The target was a DUF7793 domain-containing protein from Oceanospirillaceae.

Target sequence: MSIRDTDQLPKPITRLGDDGIVYHDLTDLSHLSVDLMRFLYGQRLRLTGKARRPVVMLAQHILTVDFEVQLFASHPQILESTEAVAIVGTSFMLRHLTSMFLSYHAPGYPVALFDEVGEAKEWVLGGVKSSIKPQA

Starting antibody Fv, numbered sequentially along each chain: VH: EVQLVQSGAEVKKPGSSVKVSCKASGGTSRNYEISWVRQAPGQGLEWMGVINPTNGFTDYAQKFQGRVTITADESTSTAYMELSSLRSEDTAVYYCARQDLYYGIYEKVYWGQGTLVTVSS VL: NFMLTQPHSVSESPGKTVTISCTRSSGDITLPGVQWYQQRPGSAPTTVIYRNTNRPSGVPDRFSGSIDSSSNSASLTISGLKTEDEADYYCQSPDFFGLSWVFGGGTKLTVL

The predicted pose of the binder on its target:
Amino acid sequence: MSIRDTDQLPKPITRLGDDGIVYHDLTDLSHLSVDLMRFLYGQRLRLTGKARRPVVMLAQHILTVDFEVQLFASHPQILESTEAVAIVGTSFMLRHLTSMFLSYHAPGYPVALFDEVGEAKEWVLGGVKSSIKPQA
Amino acid sequence: EVQLVQSGAEVKKPGSSVKVSCKASGGTSRNYEISWVRQAPGQGLEWMGVINPTNGFTDYAQKFQGRVTITADESTSTAYMELSSLRSEDTAVYYCARQDLYYGIYEKVYWGQGTLVTVSS
Amino acid sequence: NFMLTQPHSVSESPGKTVTISCTRSSGDITLPGVQWYQQRPGSAPTTVIYRNTNRPSGVPDRFSGSIDSSSNSASLTISGLKTEDEADYYCQSPDFFGLSWVFGGGTKLTVL
């Protein structure tokens, strides 16, 4: 099932792609709350269990983010189930949060921001192994 | 179109265990959950725990942690709930409930017919 | 960590409309959504609404669900009430992670 096949469904949507990537489709949403983050994590657990997975977040229209989201993203439970996170979006807030997240006691998983889904998919499937530090 | 058939009523002594089965037919989803819910006489519905048979994940309500074990056998399309150290307060109808996931989105819940477990003192 | 609060009972005459509320104590009720179950005496529950507003095949059009974000509540509305609608009604939502289930306390609907 491709990302485009879910365009008509209400967002947020979490799915496991044929490529093994967990996709969180937030394309209809403008705000990333900590409640939303908790929900997305639960949906991933329902799909994949605790298996470590690469994650792509489709956040093209996210303009604002709860401050507490960065604390949630650093939680040990997220580390245990997450291989890497690629974020697709261009907002200043997303760049700021990604920079702050990487500046704290770095998570045990790489995080990077991308303008386009294709670059994000390539990075989580192969590019992460060639880098010790994620590029933003 | 999903049908859930549970094992028959049981009468148990305090301190013993009970294992209730829930066999599904008609389901087509490869990603689904089976929850167990009980209802004491005259009371509301009480969630006990869940299994996702496709990935093996389980979770239990804190009240039942340590006494309940939920398992599944996908080859027979059957889920099981075992409750140990039974007390008279465990007298209830026990339901299984199945919920399919469609692209990570909840579908309707299907309920089994219920299994009466009576714990006599 | 949250509760779903329903009225203990509601009653209304045949042909009229009733609304049963379900208020969530904390966290956004729109995520992950609300299910509604009907339970007649001596019977297993059956789903009348899932994911807030969706009606399963075989459930009459007079059953509808809604969400009010400002009051953090869900509602089940039954129009054109019939005597067979007399039952207990439960709302339910998964927890913050979407894994465990939280039930409302149930509402007894009496059709007078």

All structures, and all judgments of whether a change helped, harmed or preserved binding, were computed rather than measured.

## Variant 1

Heavy-chain G104R replaced a glycine that grazed target T14 and Q43, and light-chain L99V shortened a leucine resting on target L45 and R46. Owing to these changes, the modelled complex weakened. No reliable pose emerged to show which was responsible.

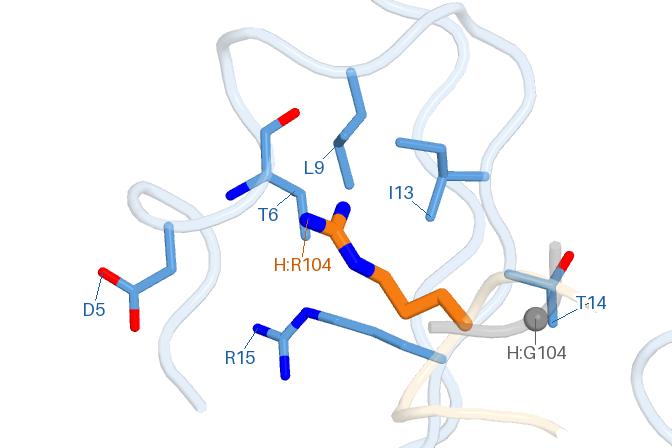
Heavy-chain G104R is overlaid on the earlier pose near target I13, T14 and R15, with the old residue gray, the new orange and the target blue. Here and below, any dashes link polar atoms that lie close in one sampled model; the text follows the consensus of the predictions, so the two can differ.

## Variant 2

Heavy-chain N31K came with light-chain G27Y and F97Y. The asparagine had brushed target R46 and L47, the glycine had brushed D35, and the phenylalanine had lain against R38, Y41 and F72. For this variant, the predicted strength of binding shrank sharply. Its pose was uncertain, and no single change could be blamed.

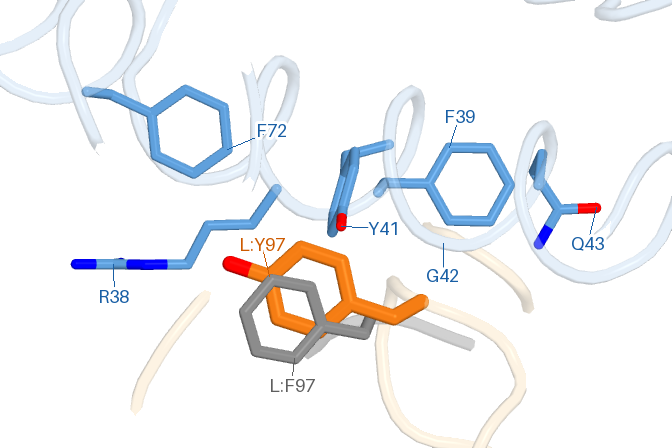
Light-chain F97Y is overlaid on the earlier pose beside target R38, Y41 and F72.

## Variant 3

Light-chain L31K, F96Y and G98Y altered a leucine nestled against target P12, L36 and F39, a phenylalanine against R38, and a glycine just reaching R46. The variant was thought to leave the binder less able to bind the target. It could not be placed reliably, though a charged lysine would plausibly suit the leucine's nonpolar patch poorly.

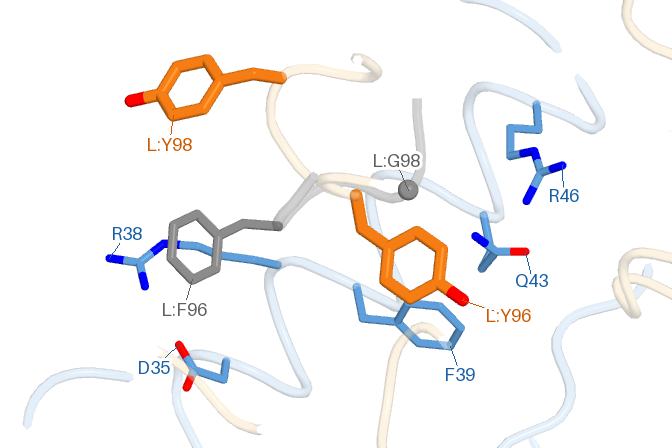
Light-chain F96Y and G98Y are overlaid on the earlier pose near target R38, F39 and R46.

## Variant 4

Heavy-chain G104R, at the glycine near target T14 and Q43, was paired with heavy-chain Y106R, which replaced a tyrosine packed against and hydrogen-bonded to target R46. Assessed against the target, the variant showed a predicted loss in affinity. Without a dependable pose, repulsion between the added arginines and target R46 remained only a possibility.

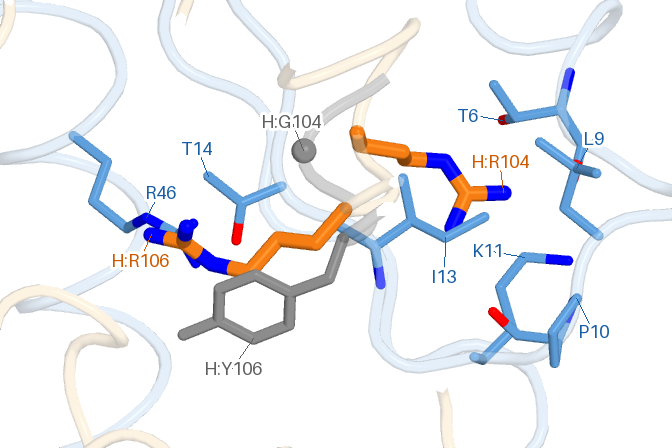
Heavy-chain G104R and Y106R are overlaid on the earlier pose near target I13, T14 and R46.

## Variant 5

Heavy-chain I105Y enlarged a residue skimming target L9, P10 and I13, while light-chain L31F replaced the leucine on target P12, L36 and F39. Owing to this pair, the complex was predicted to weaken. The pose was unresolved, but either ring may have been too bulky for its site.

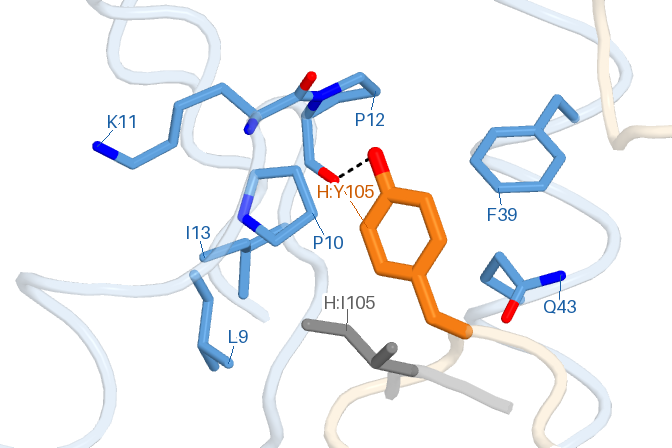
Heavy-chain I105Y is shown with target L9, P10 and I13.

## Variant 6

Heavy-chain E33D shortened the glutamate salt-bridged to target R46. Light-chain P32N and L99V altered residues lying on target F39 and on L45 and R46, respectively. For this variant, the computed strength of binding shrank. No trustworthy pose resulted, although the shorter aspartate and valine may have reached target R46 less well.

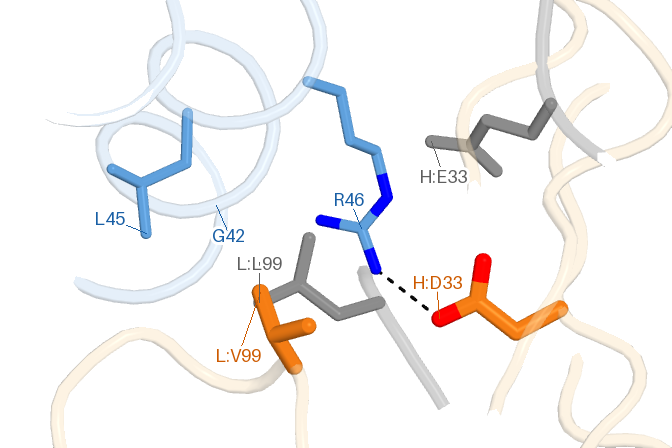
Light-chain L99V and heavy-chain E33D are shown with target G42, L45 and R46.

## Variant 7

Heavy-chain L101D put an acid in place of a leucine leaning on target R46. The variant was expected to leave the binder less able to bind. Its contacts were uncertain, but the loss suggested that nonpolar contact mattered more here than a charge opposite to the arginine's.

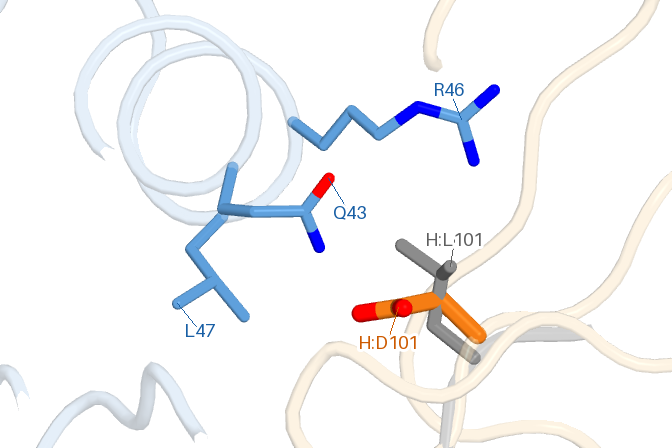
Heavy-chain L101D is shown with target Q43, R46 and L47.

## Variant 8

Light-chain F97Y, alone this time, added a hydroxyl to the ring against target R38, Y41 and F72. Assessed against the target, the variant showed a predicted gain in affinity and replaced the starting design as the running best.

The tyrosine stayed on target R38, and its backbone hydrogen-bonded to Q43. Heavy-chain Y106 also bonded to target Q43, and light-chain L99 met target G42, so the benefit probably came from the loops resettling. The large loss in variant 2 thus appeared to require its other changes.

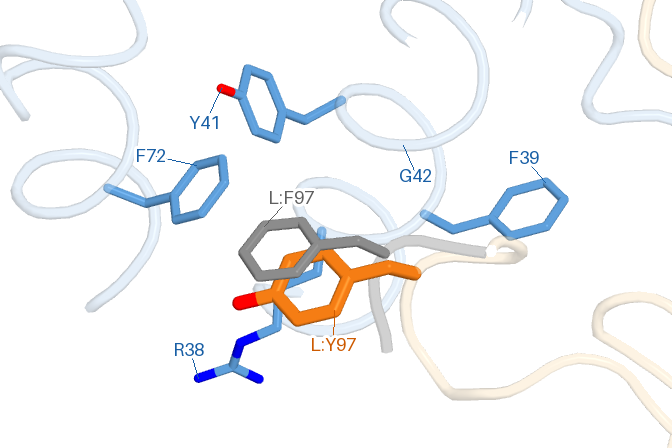
Light-chain F97Y is shown with target R38, Y41 and F72.

## Variant 9

Heavy-chain Y102R replaced a tyrosine on target L9. Light-chain F96W and G98A altered a ring grazing target D35, R38 and F39 and a glycine whose backbone bonded to target R46. Owing to these changes, the modelled complex weakened.

The tryptophan settled on target F39, but the arginine and alanine found no steady partner. Despite new contacts elsewhere, light-chain Y97 lost its bond to target Q43, perhaps because its loop needed glycine's flexibility.

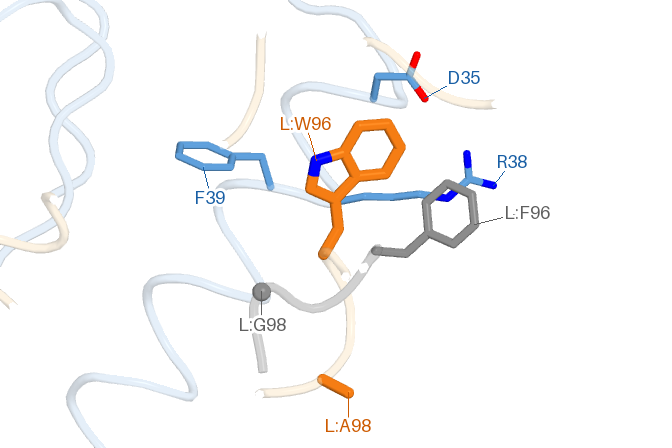
Light-chain F96W and G98A are shown near target D35, R38 and F39, with the old binder overlaid on the new pose.

## Variant 10

Heavy-chain N52S and L101D altered two partners of target R46: an asparagine bonded to its backbone and the leucine packed against it. For this variant, the predicted strength of binding shrank greatly. No reliable pose was found. The drop exceeded that for L101D alone in the starting design, hinting that the asparagine's bond mattered.

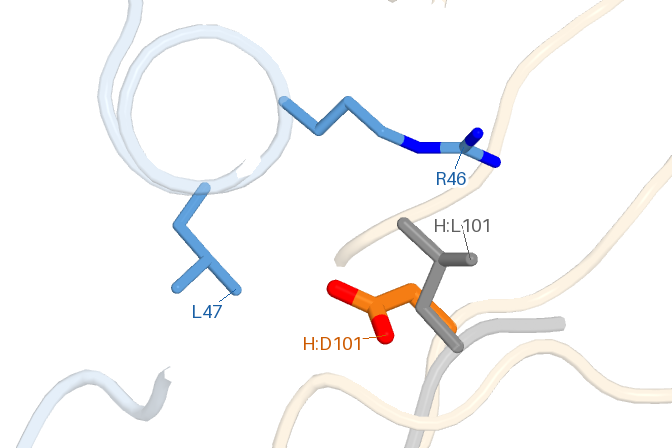
Heavy-chain L101D is shown with target R46 and L47.

## Variant 11

Heavy-chain Y103D replaced a tyrosine on target T6. Light-chain F96Y altered the ring skimming target D35, R38 and F39, and light-chain L99I the leucine on target G42 and R46. The variant was thought to leave the binder far better able to bind, and all three changes entered the running best.

The aspartate only grazed target T6, I13 and R15, while both light-chain positions kept their partners. Heavy-chain R30 gained a salt bridge to target D18, and heavy-chain N55 and F57 gained contacts with target L47 and G49, though some packing on R46 and F39 was lost. Attraction to target R15 or a small shift of the binder may have helped, but no change was isolated.

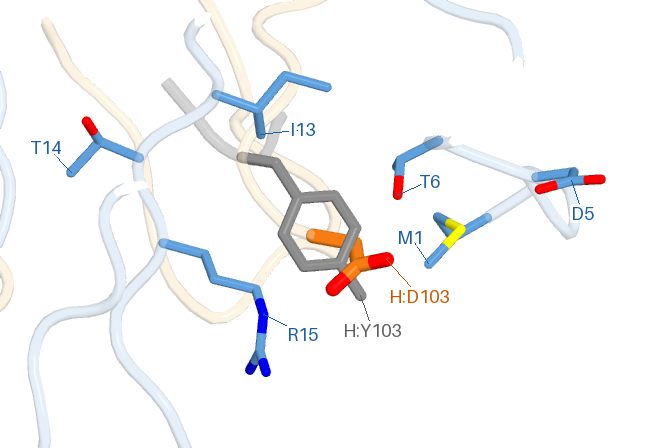
Heavy-chain Y103D is shown with target T6, I13 and R15.

## Variant 12

Heavy-chain N55H replaced an asparagine bonded to the target backbone at R46 and L47, and heavy-chain I105R an isoleucine on target L9 and I13. Light-chain Y97H replaced the tyrosine engaging target R38, Y41, G42 and Q43. Assessed against the target, the variant showed a computed loss in affinity.

Heavy-chain H55 added a bond to target G49, but the arginine lost target I13, light-chain H97 held only target R38, and the salt bridge to target D18 disappeared. These losses probably outweighed the added bonds.

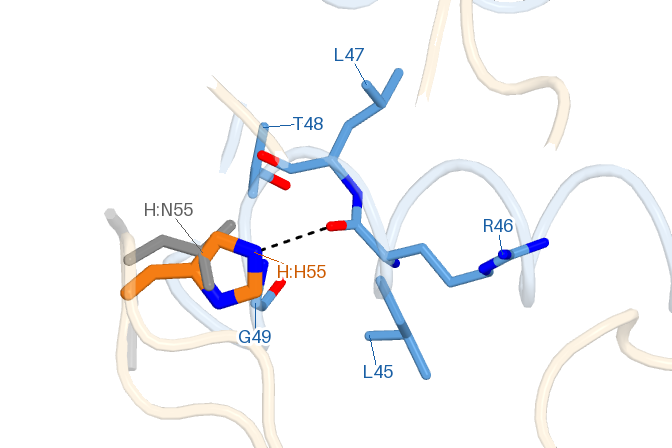
Heavy-chain N55H is shown with target R46, L47, T48 and G49.

## Variant 13

Heavy-chain N55Q lengthened the amide that bonded to the target backbone at R46 and L47 and touched T48. Owing to this change, the complex was predicted to weaken. Glutamine bonded to target G49 instead, while heavy-chain N52 and R30 lost their links to target R46 and D18. One extra methylene apparently put the hydrogen bonds out of register.

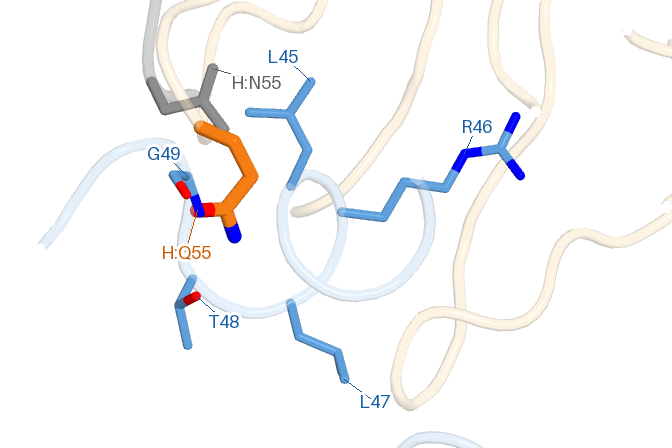
Heavy-chain N55Q is shown near target R46, L47 and G49, with the old binder overlaid on the new pose.

## Variant 14

Heavy-chain E33W exchanged the glutamate salt-bridged to target R46 for a large neutral ring system. For this variant, the predicted strength of binding shrank steeply. Tryptophan still lay against the arginine, but heavy-chain F57 no longer did. Packing seemed a poor substitute for the charge pair.

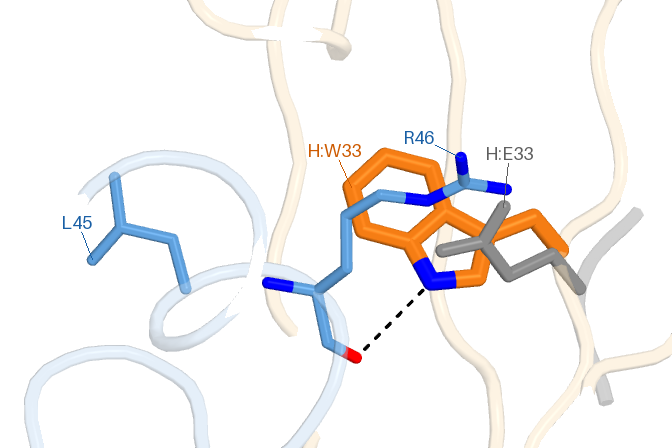
Heavy-chain E33W is shown with target L45 and R46.

## Variant 15

Heavy-chain D103N and light-chain Y96S altered residues that merely brushed the target, around R15 and F39 respectively. Light-chain Y97Q removed the ring on target R38, Y41 and G42. The variant was thought to leave the binder about as able to bind, and the running best was retained.

The asparagine met target T6, the serine stayed peripheral, and the glutamine kept both the packing on target R38 and the backbone bond to Q43. Neither the two rings nor the acid seemed essential, although new contacts elsewhere may have compensated.

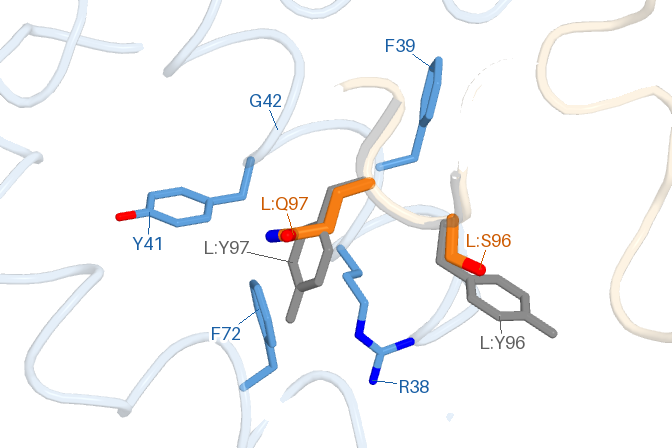
Light-chain Y97Q and Y96S are shown with target R38, F39 and Y41.

## Variant 16

Heavy-chain L101M and Y106E replaced a leucine by then resting on target L47 and a tyrosine against target R46. Assessed against the target, the variant showed a predicted gain in affinity and became the running best.

Methionine kept the contact with target L47, and glutamate gave target R46 a second salt bridge, although light-chain G98 lost its bond to that arginine. The new charge pair was a plausible cause, consistent with the loss in the variant carrying Y106R, but the two changes were not separated.

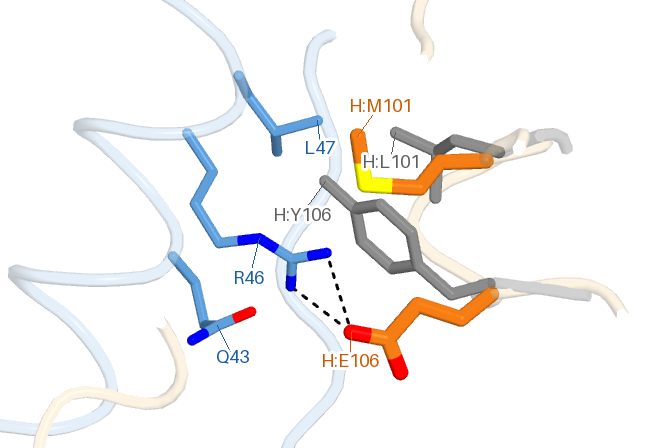
Heavy-chain Y106E and L101M are shown with target Q43, R46 and L47.

## The resulting design

Variant 16 was the best overall and was predicted to bind far better than the start. It carried heavy-chain L101M, Y103D and Y106E with light-chain F96Y, F97Y and L99I.

Final sequence: VH: EVQLVQSGAEVKKPGSSVKVSCKASGGTSRNYEISWVRQAPGQGLEWMGVINPTNGFTDYAQKFQGRVTITADESTSTAYMELSSLRSEDTAVYYCARQDMYDGIEEKVYWGQGTLVTVSS VL: NFMLTQPHSVSESPGKTVTISCTRSSGDITLPGVQWYQQRPGSAPTTVIYRNTNRPSGVPDRFSGSIDSSSNSASLTISGLKTEDEADYYCQSPDYYGISWVFGGGTKLTVL

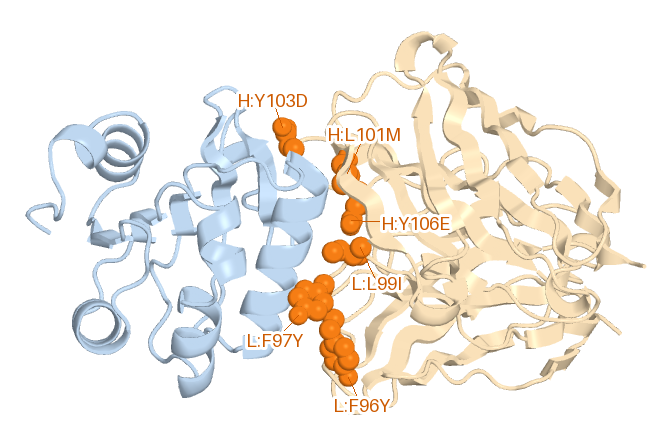
The whole final complex is shown with the target pale blue, the binder pale orange and the side chains that differ from the start as orange spheres.

The predictions favored a binder organized around target R46. Glutamates at heavy-chain 33 and 106 paired with its charge, and asparagines at heavy-chain 52 and 55 bonded to the target backbone there. Nonpolar side chains surrounded this polar center: heavy-chain F57 and M101 and light-chain I99 together covered target G42 and L45 to L47.

Farther out, the favored designs kept aliphatic residues at light-chain 31, against target P12, L36 and F39, and at heavy-chain 105, against target L9 and I13. Tyrosine was preferred to phenylalanine at light-chain 97, where glutamine also appeared tolerable, and the backbone there and at light-chain G98 bonded to target Q43.

Single changes argued against tryptophan at heavy-chain 33, a longer amide at heavy-chain 55 and aspartate at heavy-chain 101. With less certainty, because the changes came in groups, the predictions also disfavored arginines in the loop spanning heavy-chain 102 to 106, a charged or aromatic residue at light-chain 31, anything larger than glycine at light-chain 98, and valine at light-chain 99.